# Fitting a nanobody to 8-oxo-dGTP diphosphatase

The surface this nanobody covers on bacterial 8-oxo-dGTP diphosphatase is built from strands, neighbouring loops and parts of helices. It mixes aliphatic, aromatic and charged side chains.

Target sequence: MITVVAAIIRQDNTILLTRRKQGQWLAGYWEFPGSKLEDVETLQACLEREIHEELRLTVQAGDVVSTNIHTYDHATIRLVALETTIKEGSPVLTVHDDMAWVPVSRLLNYQLAPADIPVAQMLADR

Starting nanobody: EVQLVESGGGLVQAGGSLRLSCAASGRSISRYIMGWFRQAPGKERTFVARIEGKYGTTYYADSVKGRFTISRDNAKNTVYLQMNSLKPEDTAIYYCAAIESLFHSKGKEYWGQGTQVTVSS

This is the structural model for those sequences.
Amino acid sequence: MITVVAAIIRQDNTILLTRRKQGQWLAGYWEFPGSKLEDVETLQACLEREIHEELRLTVQAGDVVSTNIHTYDHATIRLVALETTIKEGSPVLTVHDDMAWVPVSRLLNYQLAPADIPVAQMLADR
Amino acid sequence: EVQLVESGGGLVQAGGSLRLSCAASGRSISRYIMGWFRQAPGKERTFVARIEGKYGTTYYADSVKGRFTISRDNAKNTVYLQMNSLKPEDTAIYYCAAIESLFHSKGKEYWGQGTQVTVSS
């Protein structure tokens, strides 16, 4: 089982979604930006490092919002979503080809990566 | 650790069909996520299709949905791309690829040498 950390980055009543570049294996899917947890990292450290690498943002990771298990044909993923606050900077796309600030009520209108759908459902419900 | 060799490319008229093959050796393709990518002249390489794992779940880029079909034959250790209703914009070098994991990754990737597909009007 692989643990993946995902960032719930809010601006007012919207949440950041990003889309993978066309040259990547997950091309065309929208996701909450995130990373695989390394063996010795805390969830917060992993998320803060990855968001800086992928989006050039300095962020502070907060509390767990949800934890969901999703089984792909090749792997089982534990996706841990964390509240995330921007401390410095604006998003710069390095591995993604698009981004959107999406109202919580419209998150499910996007073609989300399968593992991200339960997170979006939970957020849309509250 | 796995070696991939593509074949089946060529020149075809718009509206025509081609079937690409990717013969794998060294390891069983069932251990990998197998995929096809393409690179048009002067463009970045883009994802076309993939087939996953134990159950063979498939995914496609929007530009090829309904026209292209990825499949595999585990007994022959071969992956296929059936390309129908070809358009000039499908002209590219097509690469077969294999990876062990989709997530966040510096995972090992294995690539074939590519096969040229040219679609004329």
């Amino acid at each position: 089982m692989i643990t993946v950390v995902a960032a719930i980055i809010r601006q007012d009543n919207t949440i950041l979604l990003t889309r993978r570049k066309q040259g990547q294996w997950l091309a065309g899917y929208w996701e909450f930006p995130g990373s695989k947890l390394e063996d010795v990292e805390t969830l917060q450290a992993c998320l803060e490092r990855e968001i800086h690498e992928e989006l050039r943002l300095t962020v502070q990771a907060g509390d767990v919002v949800s934890t969901n298990i999703h089984t792909y044909d090749h792997a089982t993923i534990r996706l841990v979503a964390l509240e995330t606050t921007i401390k410095e900077g604006s998003p710069v796309l390095t591995v993604h080809d698009d981004m959107a600030w999406v109202p919580v009520s419209r998150l499910l209108n996007y073609q989300l990566a399968p593992a991200d759908i339960p997170v979006a459902q939970m957020l849309a419900d509250r | 650790e796995v070696q991939l060799v593509e074949s089946g490319g060529g020149l075809v008229q718009a509206g025509g069909s081609l079937r690409l093959s990717c013969a794998a050796s060294g390891r069983s393709i069932s251990r990998y996520i197998m995929g096809w990518f393409r690179q048009a002249p002067g463009k970045e390489r883009t994802f076309v299709a993939r087939i996953e794992g134990k159950y063979g779940t498939t995914y496609y880029a929007d530009s090829v949905k309904g026209r292209f079909t990825i499949s595999r034959d585990n007994a022959k250790n071969t992956v296929y791309l059936q390309m129908n209703s070809l358009k000039p914009e499908d002209t590219a070098i097509y690469y077969c690829a294999a990876i062990e994991s989709l997530f966040h990754s510096k995972g090992k990737e294995y690539w074939g040498q590519g096969t040229q597909v040219t679609v004329s009007s």

All structures and binding outcomes here are computed predictions, not measurements. Residues are numbered sequentially along each chain, not by an antibody scheme. Each design is compared with the parent sequence, the best one so far.

## Design 1

Q: The starting nanobody has no reliable placement, so Y55 in CDR2 and I99 in CDR3 have no assignable contacts. Does Y55->V + I99->P weaken or strengthen its association with the target?

A: Neither, by prediction. The binder remains unplaced, and the parent sequence stays.

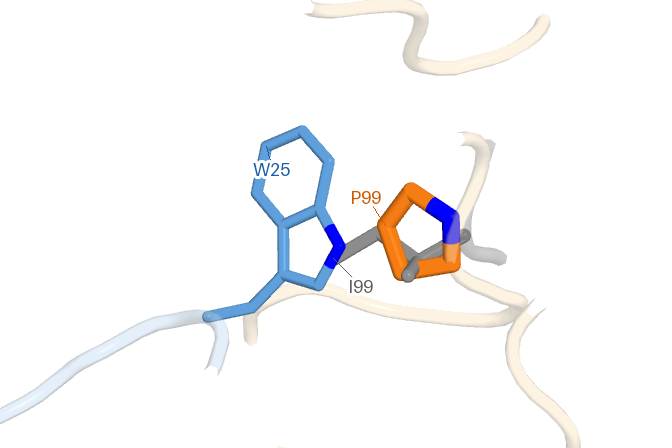
I99->P near target W25, with the old binder laid onto the new pose (old side chain gray, new orange, target blue). Dashes in these pictures mark polar contacts in a single prediction; only those that persist from model to model count as bonds in the text.

## Design 2

Q: At the same unplaced positions, does Y55->G + I99->P give better affinity than the parent sequence has?

A: No, predicted affinity is about equal. There is still no dependable pose to interpret.

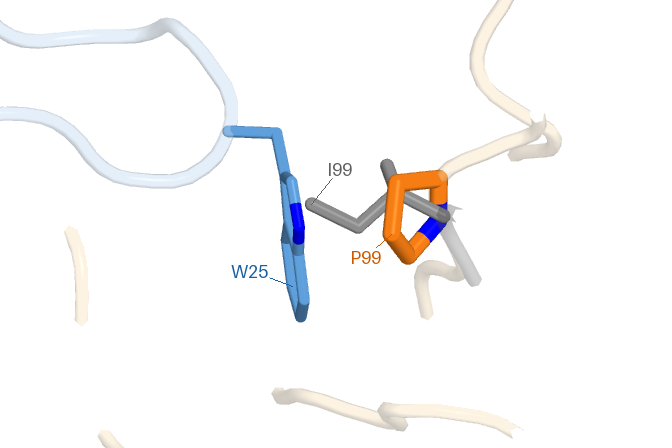
I99->P near target W25, with the old binder laid onto the new pose.

## Design 3

Q: H104 in CDR3 also lacks assignable contacts. Would H104->L leave the nanobody binding any differently?

A: Yes, it is predicted to bind more strongly, and the mutation is kept. L104 rests against target V4 and I77. These nonpolar strand residues probably suit leucine better than a polar imidazole ring.

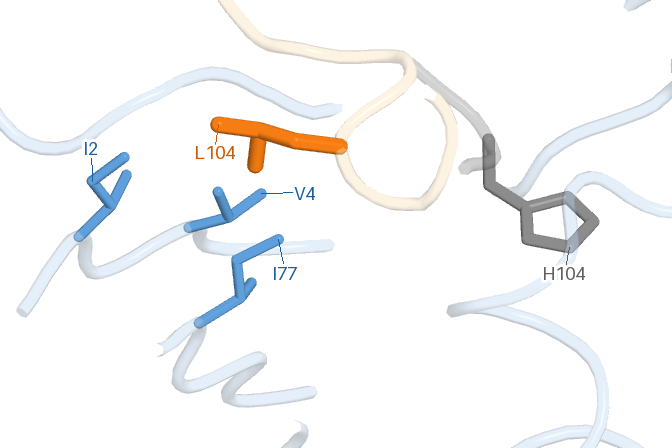
H104->L near target I2, V4 and I77, with the old binder laid onto the new pose.

## Design 4

Q: In CDR3, L102 contacts target W25 and L26, while L104 meets target V4 and I77. Does L102->I + L104->V reduce the binder's hold?

A: No, the modelled hold is essentially unaffected, and the parent sequence stays. Both replacements keep those partners, and V104 adds target A115. Similar aliphatic shapes seem tolerated.

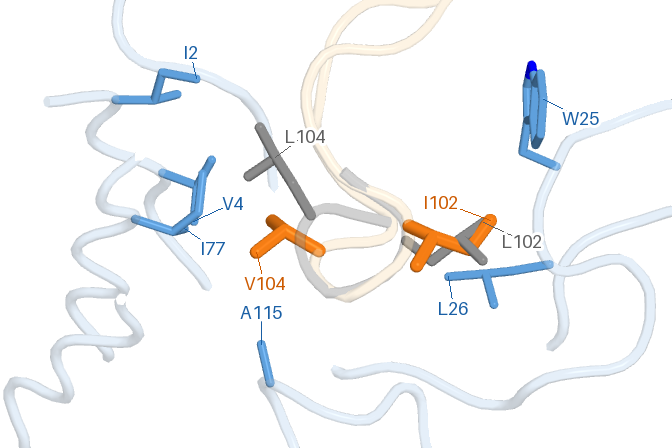
L102->I + L104->V among target V4, W25, L26, I77 and A115.

## Design 5

Q: R31 in CDR1 grazes target H74, and T57 in CDR2 makes no lasting contact. Is R31->K + T57->P worth pursuing?

A: Yes, it is predicted to bind better, and both mutations carry forward. K31 still grazes H74 and P57 has no steady partner, so local contacts don't explain the gain.

Elsewhere, binder I33 and E52 now meet target Y72. Target R20 hydrogen-bonds to the binder's L102 backbone, giving up its bond to the S105 backbone and its salt bridge with E109. Proline may stiffen CDR2, but neither mutation can be credited alone.

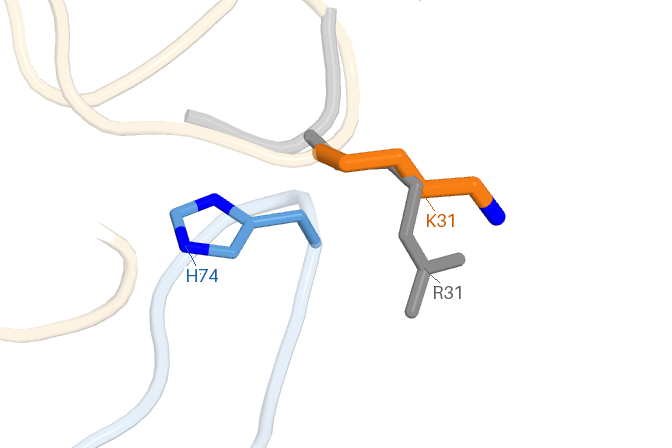
R31->K beside target H74.

## Design 6

Q: In CDR3, E100 touches target I2 and hydrogen-bonds through its backbone to target H74. Binder F103 nestles against target H70, I77, L79 and A115. Does E100->L + F103->Y weaken or strengthen the association?

A: It greatly weakens the predicted association. L100 only brushes I2, while Y103 leaves I77 and L79 and hydrogen-bonds to target Y72. The pose shifts, and binder I33 and E52 lose Y72. The added hydroxyl may fit this nonpolar patch poorly, though L100 could share the blame.

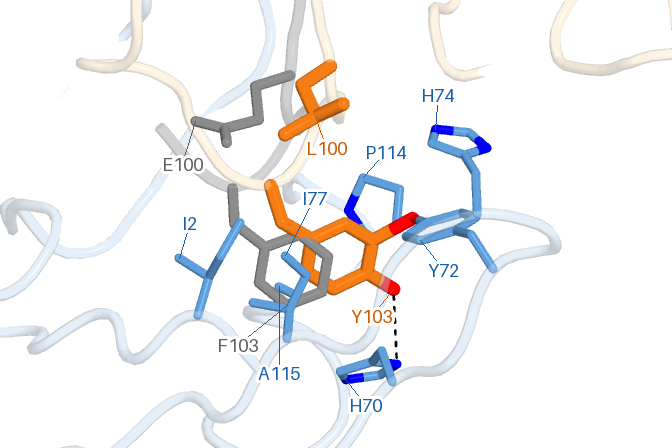
E100->L + F103->Y among target I2, H70, Y72, H74 and I77.

## Design 7

Q: S105 in CDR3 lies against target R20 and hydrogen-bonds to target E31. Does S105->L give better affinity?

A: No, computed affinity is far poorer. Leucine touches E31 but cannot replace the hydroxyl's bond, and binder L102 loses its backbone bonds to target R20 and Y72. This charged spot appears to prefer something small and polar.

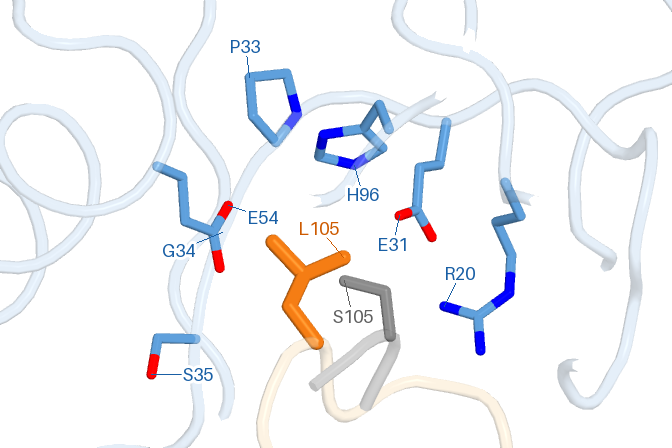
S105->L near target R20, E31 and H96.

## Design 8

Q: K31 in CDR1 skims target H74. Would K31->Q make the nanobody bind any differently?

A: No, predicted binding is essentially the same, so lysine stays. Q31 also skims H74, although binder S101 loses target I77. Charge seems unimportant at this peripheral position.

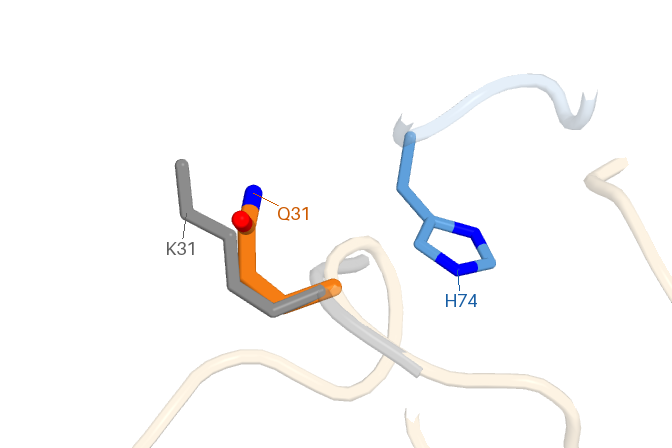
K31->Q beside target H74.

## Design 9

Q: S30 in CDR1 brushes target H74, and E109 in CDR3 leans on target Q24 and W25. Is S30->T + E109->Y worth pursuing?

A: No, it is predicted to bind far worse, with no reliable placement. Tyrosine may crowd the target's W25 loop, but its effect cannot be separated from threonine's.

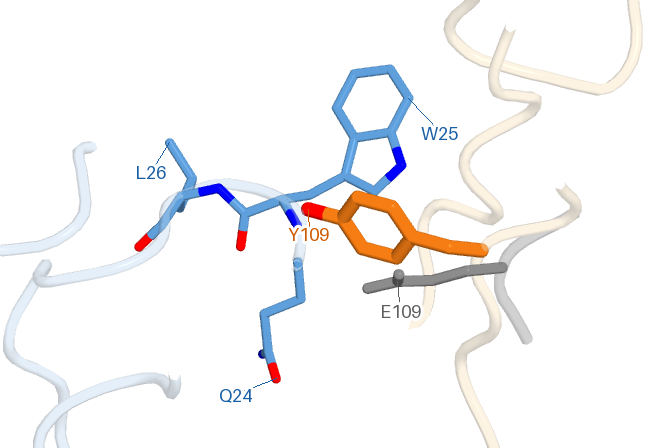
E109->Y near target Q24, W25 and L26, with the variant laid onto the earlier pose.

## Design 10

Q: In CDR3, S101 touches target I77, while E109 contacts target Q24 and W25. Does S101->Y + E109->D weaken or strengthen the association?

A: It strengthens the modelled association, and both mutations are kept. Y101 spans target I2, Y72 and I77, while the shorter D109 retains W25. Binder F103, L104 and S105 gain contacts with target V4, S35 and H96, respectively. The new ring plausibly covers nonpolar surface that serine cannot reach, though aspartate may also contribute.

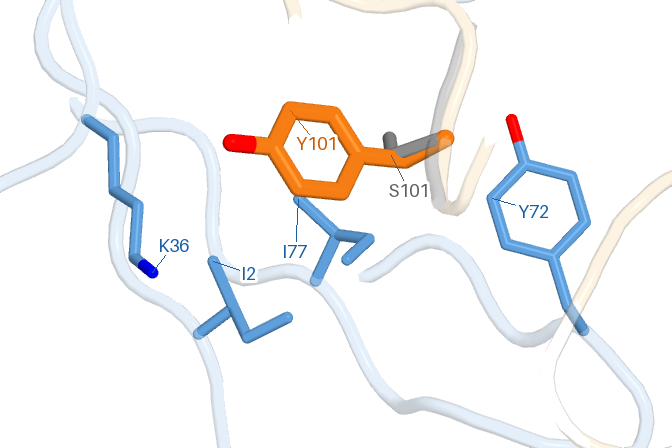
S101->Y among target I2, K36, Y72 and I77.

## Design 11

Q: I33 in CDR1 touches target W25 and Y72, and L104 in CDR3 lies against target V4, G34, S35 and K36. Does I33->L + L104->H reduce the binder's hold?

A: Yes, the predicted hold drops sharply, and the pose becomes uncertain. Reshaping one hydrophobic contact while making another polar may be too disruptive.

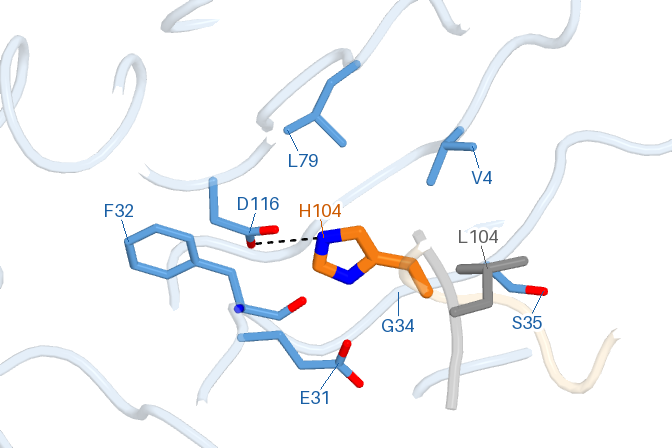
L104->H near target V4, E31, G34 and D116.

## Design 12

Q: G35 in CDR1 only just reaches target W25, and binder L104 sits by target V4 and K36. Does G35->K + L104->R give better affinity?

A: No, expected affinity is much poorer, with no trustworthy pose. Either long, positive side chain could be hard to accommodate against these partly nonpolar surfaces.

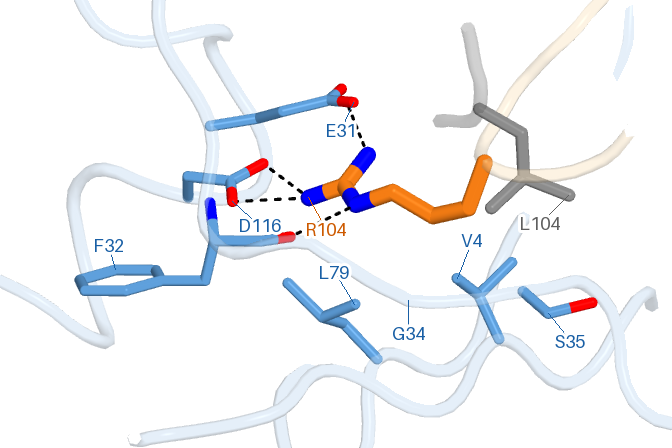
L104->R near target V4, E31, G34 and D116.

## Design 13

Q: E52 in CDR2 contacts target Y72, and the backbone of E100 in CDR3 bonds to target H74. Would E52->L + E100->F change how the nanobody binds?

A: Yes, it is predicted to bind far more weakly, without a settled placement. The old contacts don't explain this well, since phenylalanine could in principle keep a backbone bond.

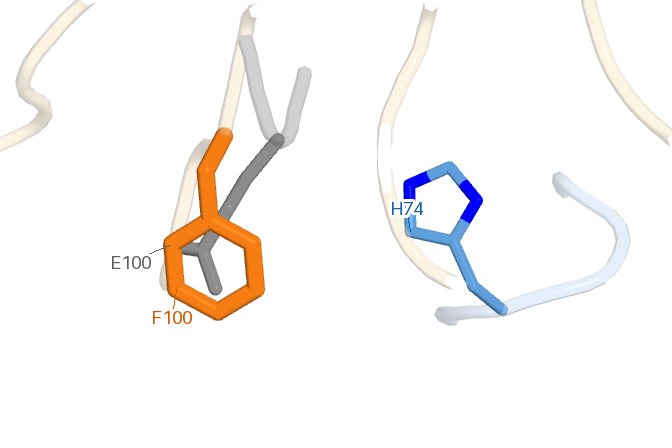
E100->F beside target H74, with the variant laid onto the earlier pose.

## Design 14

Q: Binder G35 grazes target W25. L102 in CDR3 rests on target W25 and L26, with backbone bonds to target R20 and Y72. Does G35->Y + L102->G loosen the hold?

A: Yes, the computed hold is greatly reduced, and no dependable pose remains. Glycine removes a hydrophobic side chain and may slacken CDR3, while tyrosine may overfill the space at position 35.

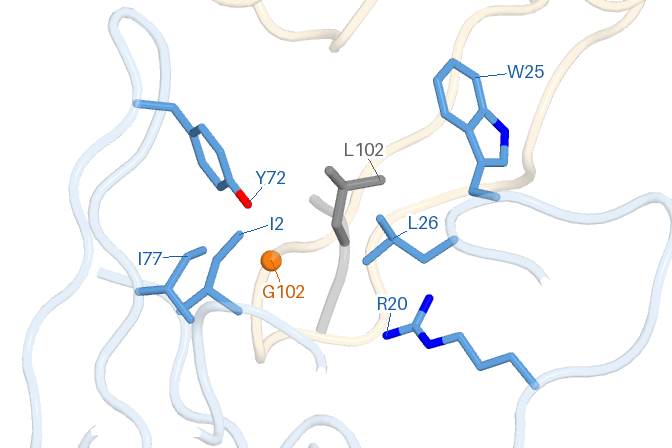
L102->G near target R20, W25, L26 and Y72, with the variant laid onto the earlier pose.

## Design 15

Q: Binder L104 contacts target V4, G34, S35 and K36. Is L104->H alone worth pursuing?

A: No, it is predicted to bind worse. H104 hydrogen-bonds to target D116 and the F32 backbone, and through its own backbone to target E31. However, binder S105 loses its bond to E31, L102 its bond to target R20, and F103 its contact with target I77.

The new polar bonds apparently fail to repay that disruption. The steeper fall in design 11 suggests that I33->L adds harm, at least alongside histidine.

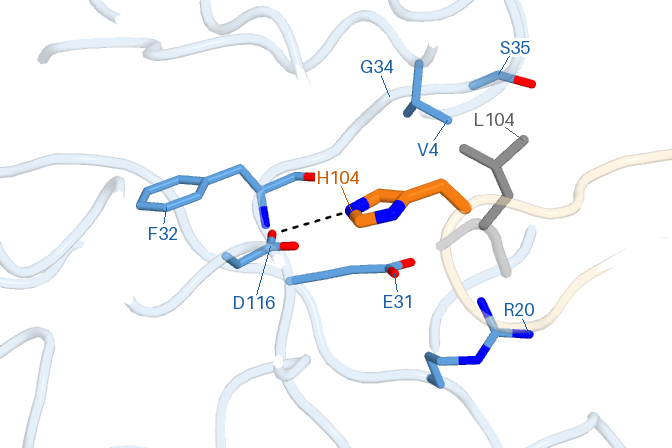
L104->H among target V4, E31, F32, G34 and D116.

## Design 16

Q: I33 in CDR1 sits against target W25 and Y72. Does I33->W weaken or strengthen the association?

A: It severely weakens the predicted association, leaving the binder unplaced. Together with the leucine result, this suggests that isoleucine's particular shape matters beside these rings.

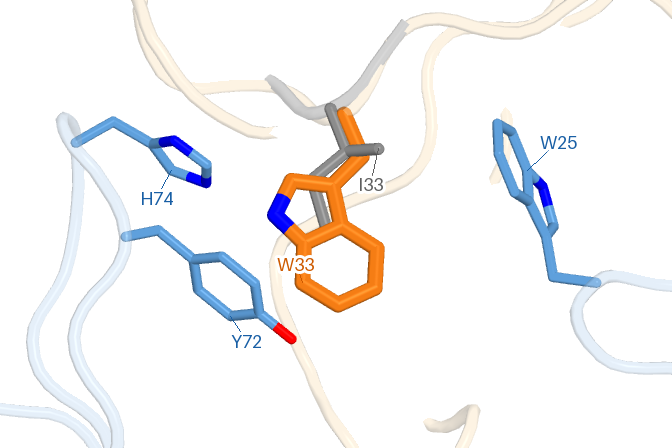
I33->W near target W25, Y72 and H74, with the variant laid onto the earlier pose.

## What this target wants

The best overall is design 10, carrying R31->K + T57->P + S101->Y + H104->L + E109->D. It is predicted to bind far better than the start, with a confidently modelled interface.

Final nanobody: EVQLVESGGGLVQAGGSLRLSCAASGRSISKYIMGWFRQAPGKERTFVARIEGKYGPTYYADSVKGRFTISRDNAKNTVYLQMNSLKPEDTAIYYCAAIEYLFLSKGKDYWGQGTQVTVSS

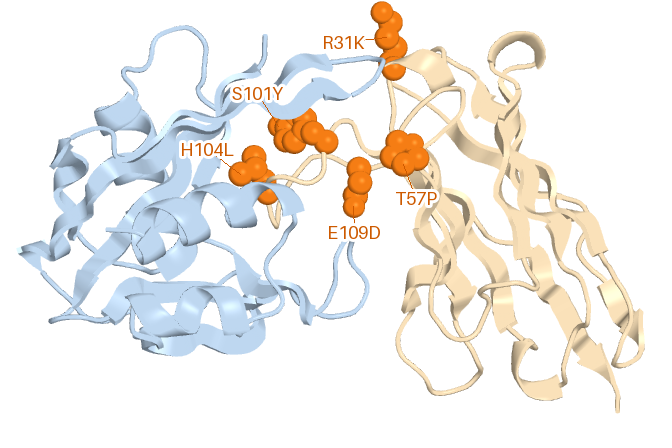
The final complex, with the target pale blue, the binder pale orange and side chains that differ from the start as orange spheres.

The predictions favor a hydrophobic run in CDR3. Aromatic Y101 and F103 together cover target I2, V4, Y72, I77 and L79, while aliphatic L102 meets target W25 and L26. Position 104, beside target V4, does best with leucine or valine. A small polar residue follows: S105, bonding to target E31 and H96.

Around this core, binder I33 bridges target W25 and Y72. Binder F37, R50, A97 and I99 also surround W25, and K106 forms salt bridges with target E50 and E53, though no design isolates their contributions.

The predictions argue against histidine at binder position 104, leucine at 105 and tryptophan at 33. More tentatively, because these mutations come in pairs, they disfavor bulk at 35, glycine at 102, arginine at 104, tyrosine at 103 or 109, and hydrophobic replacements for E52 and E100.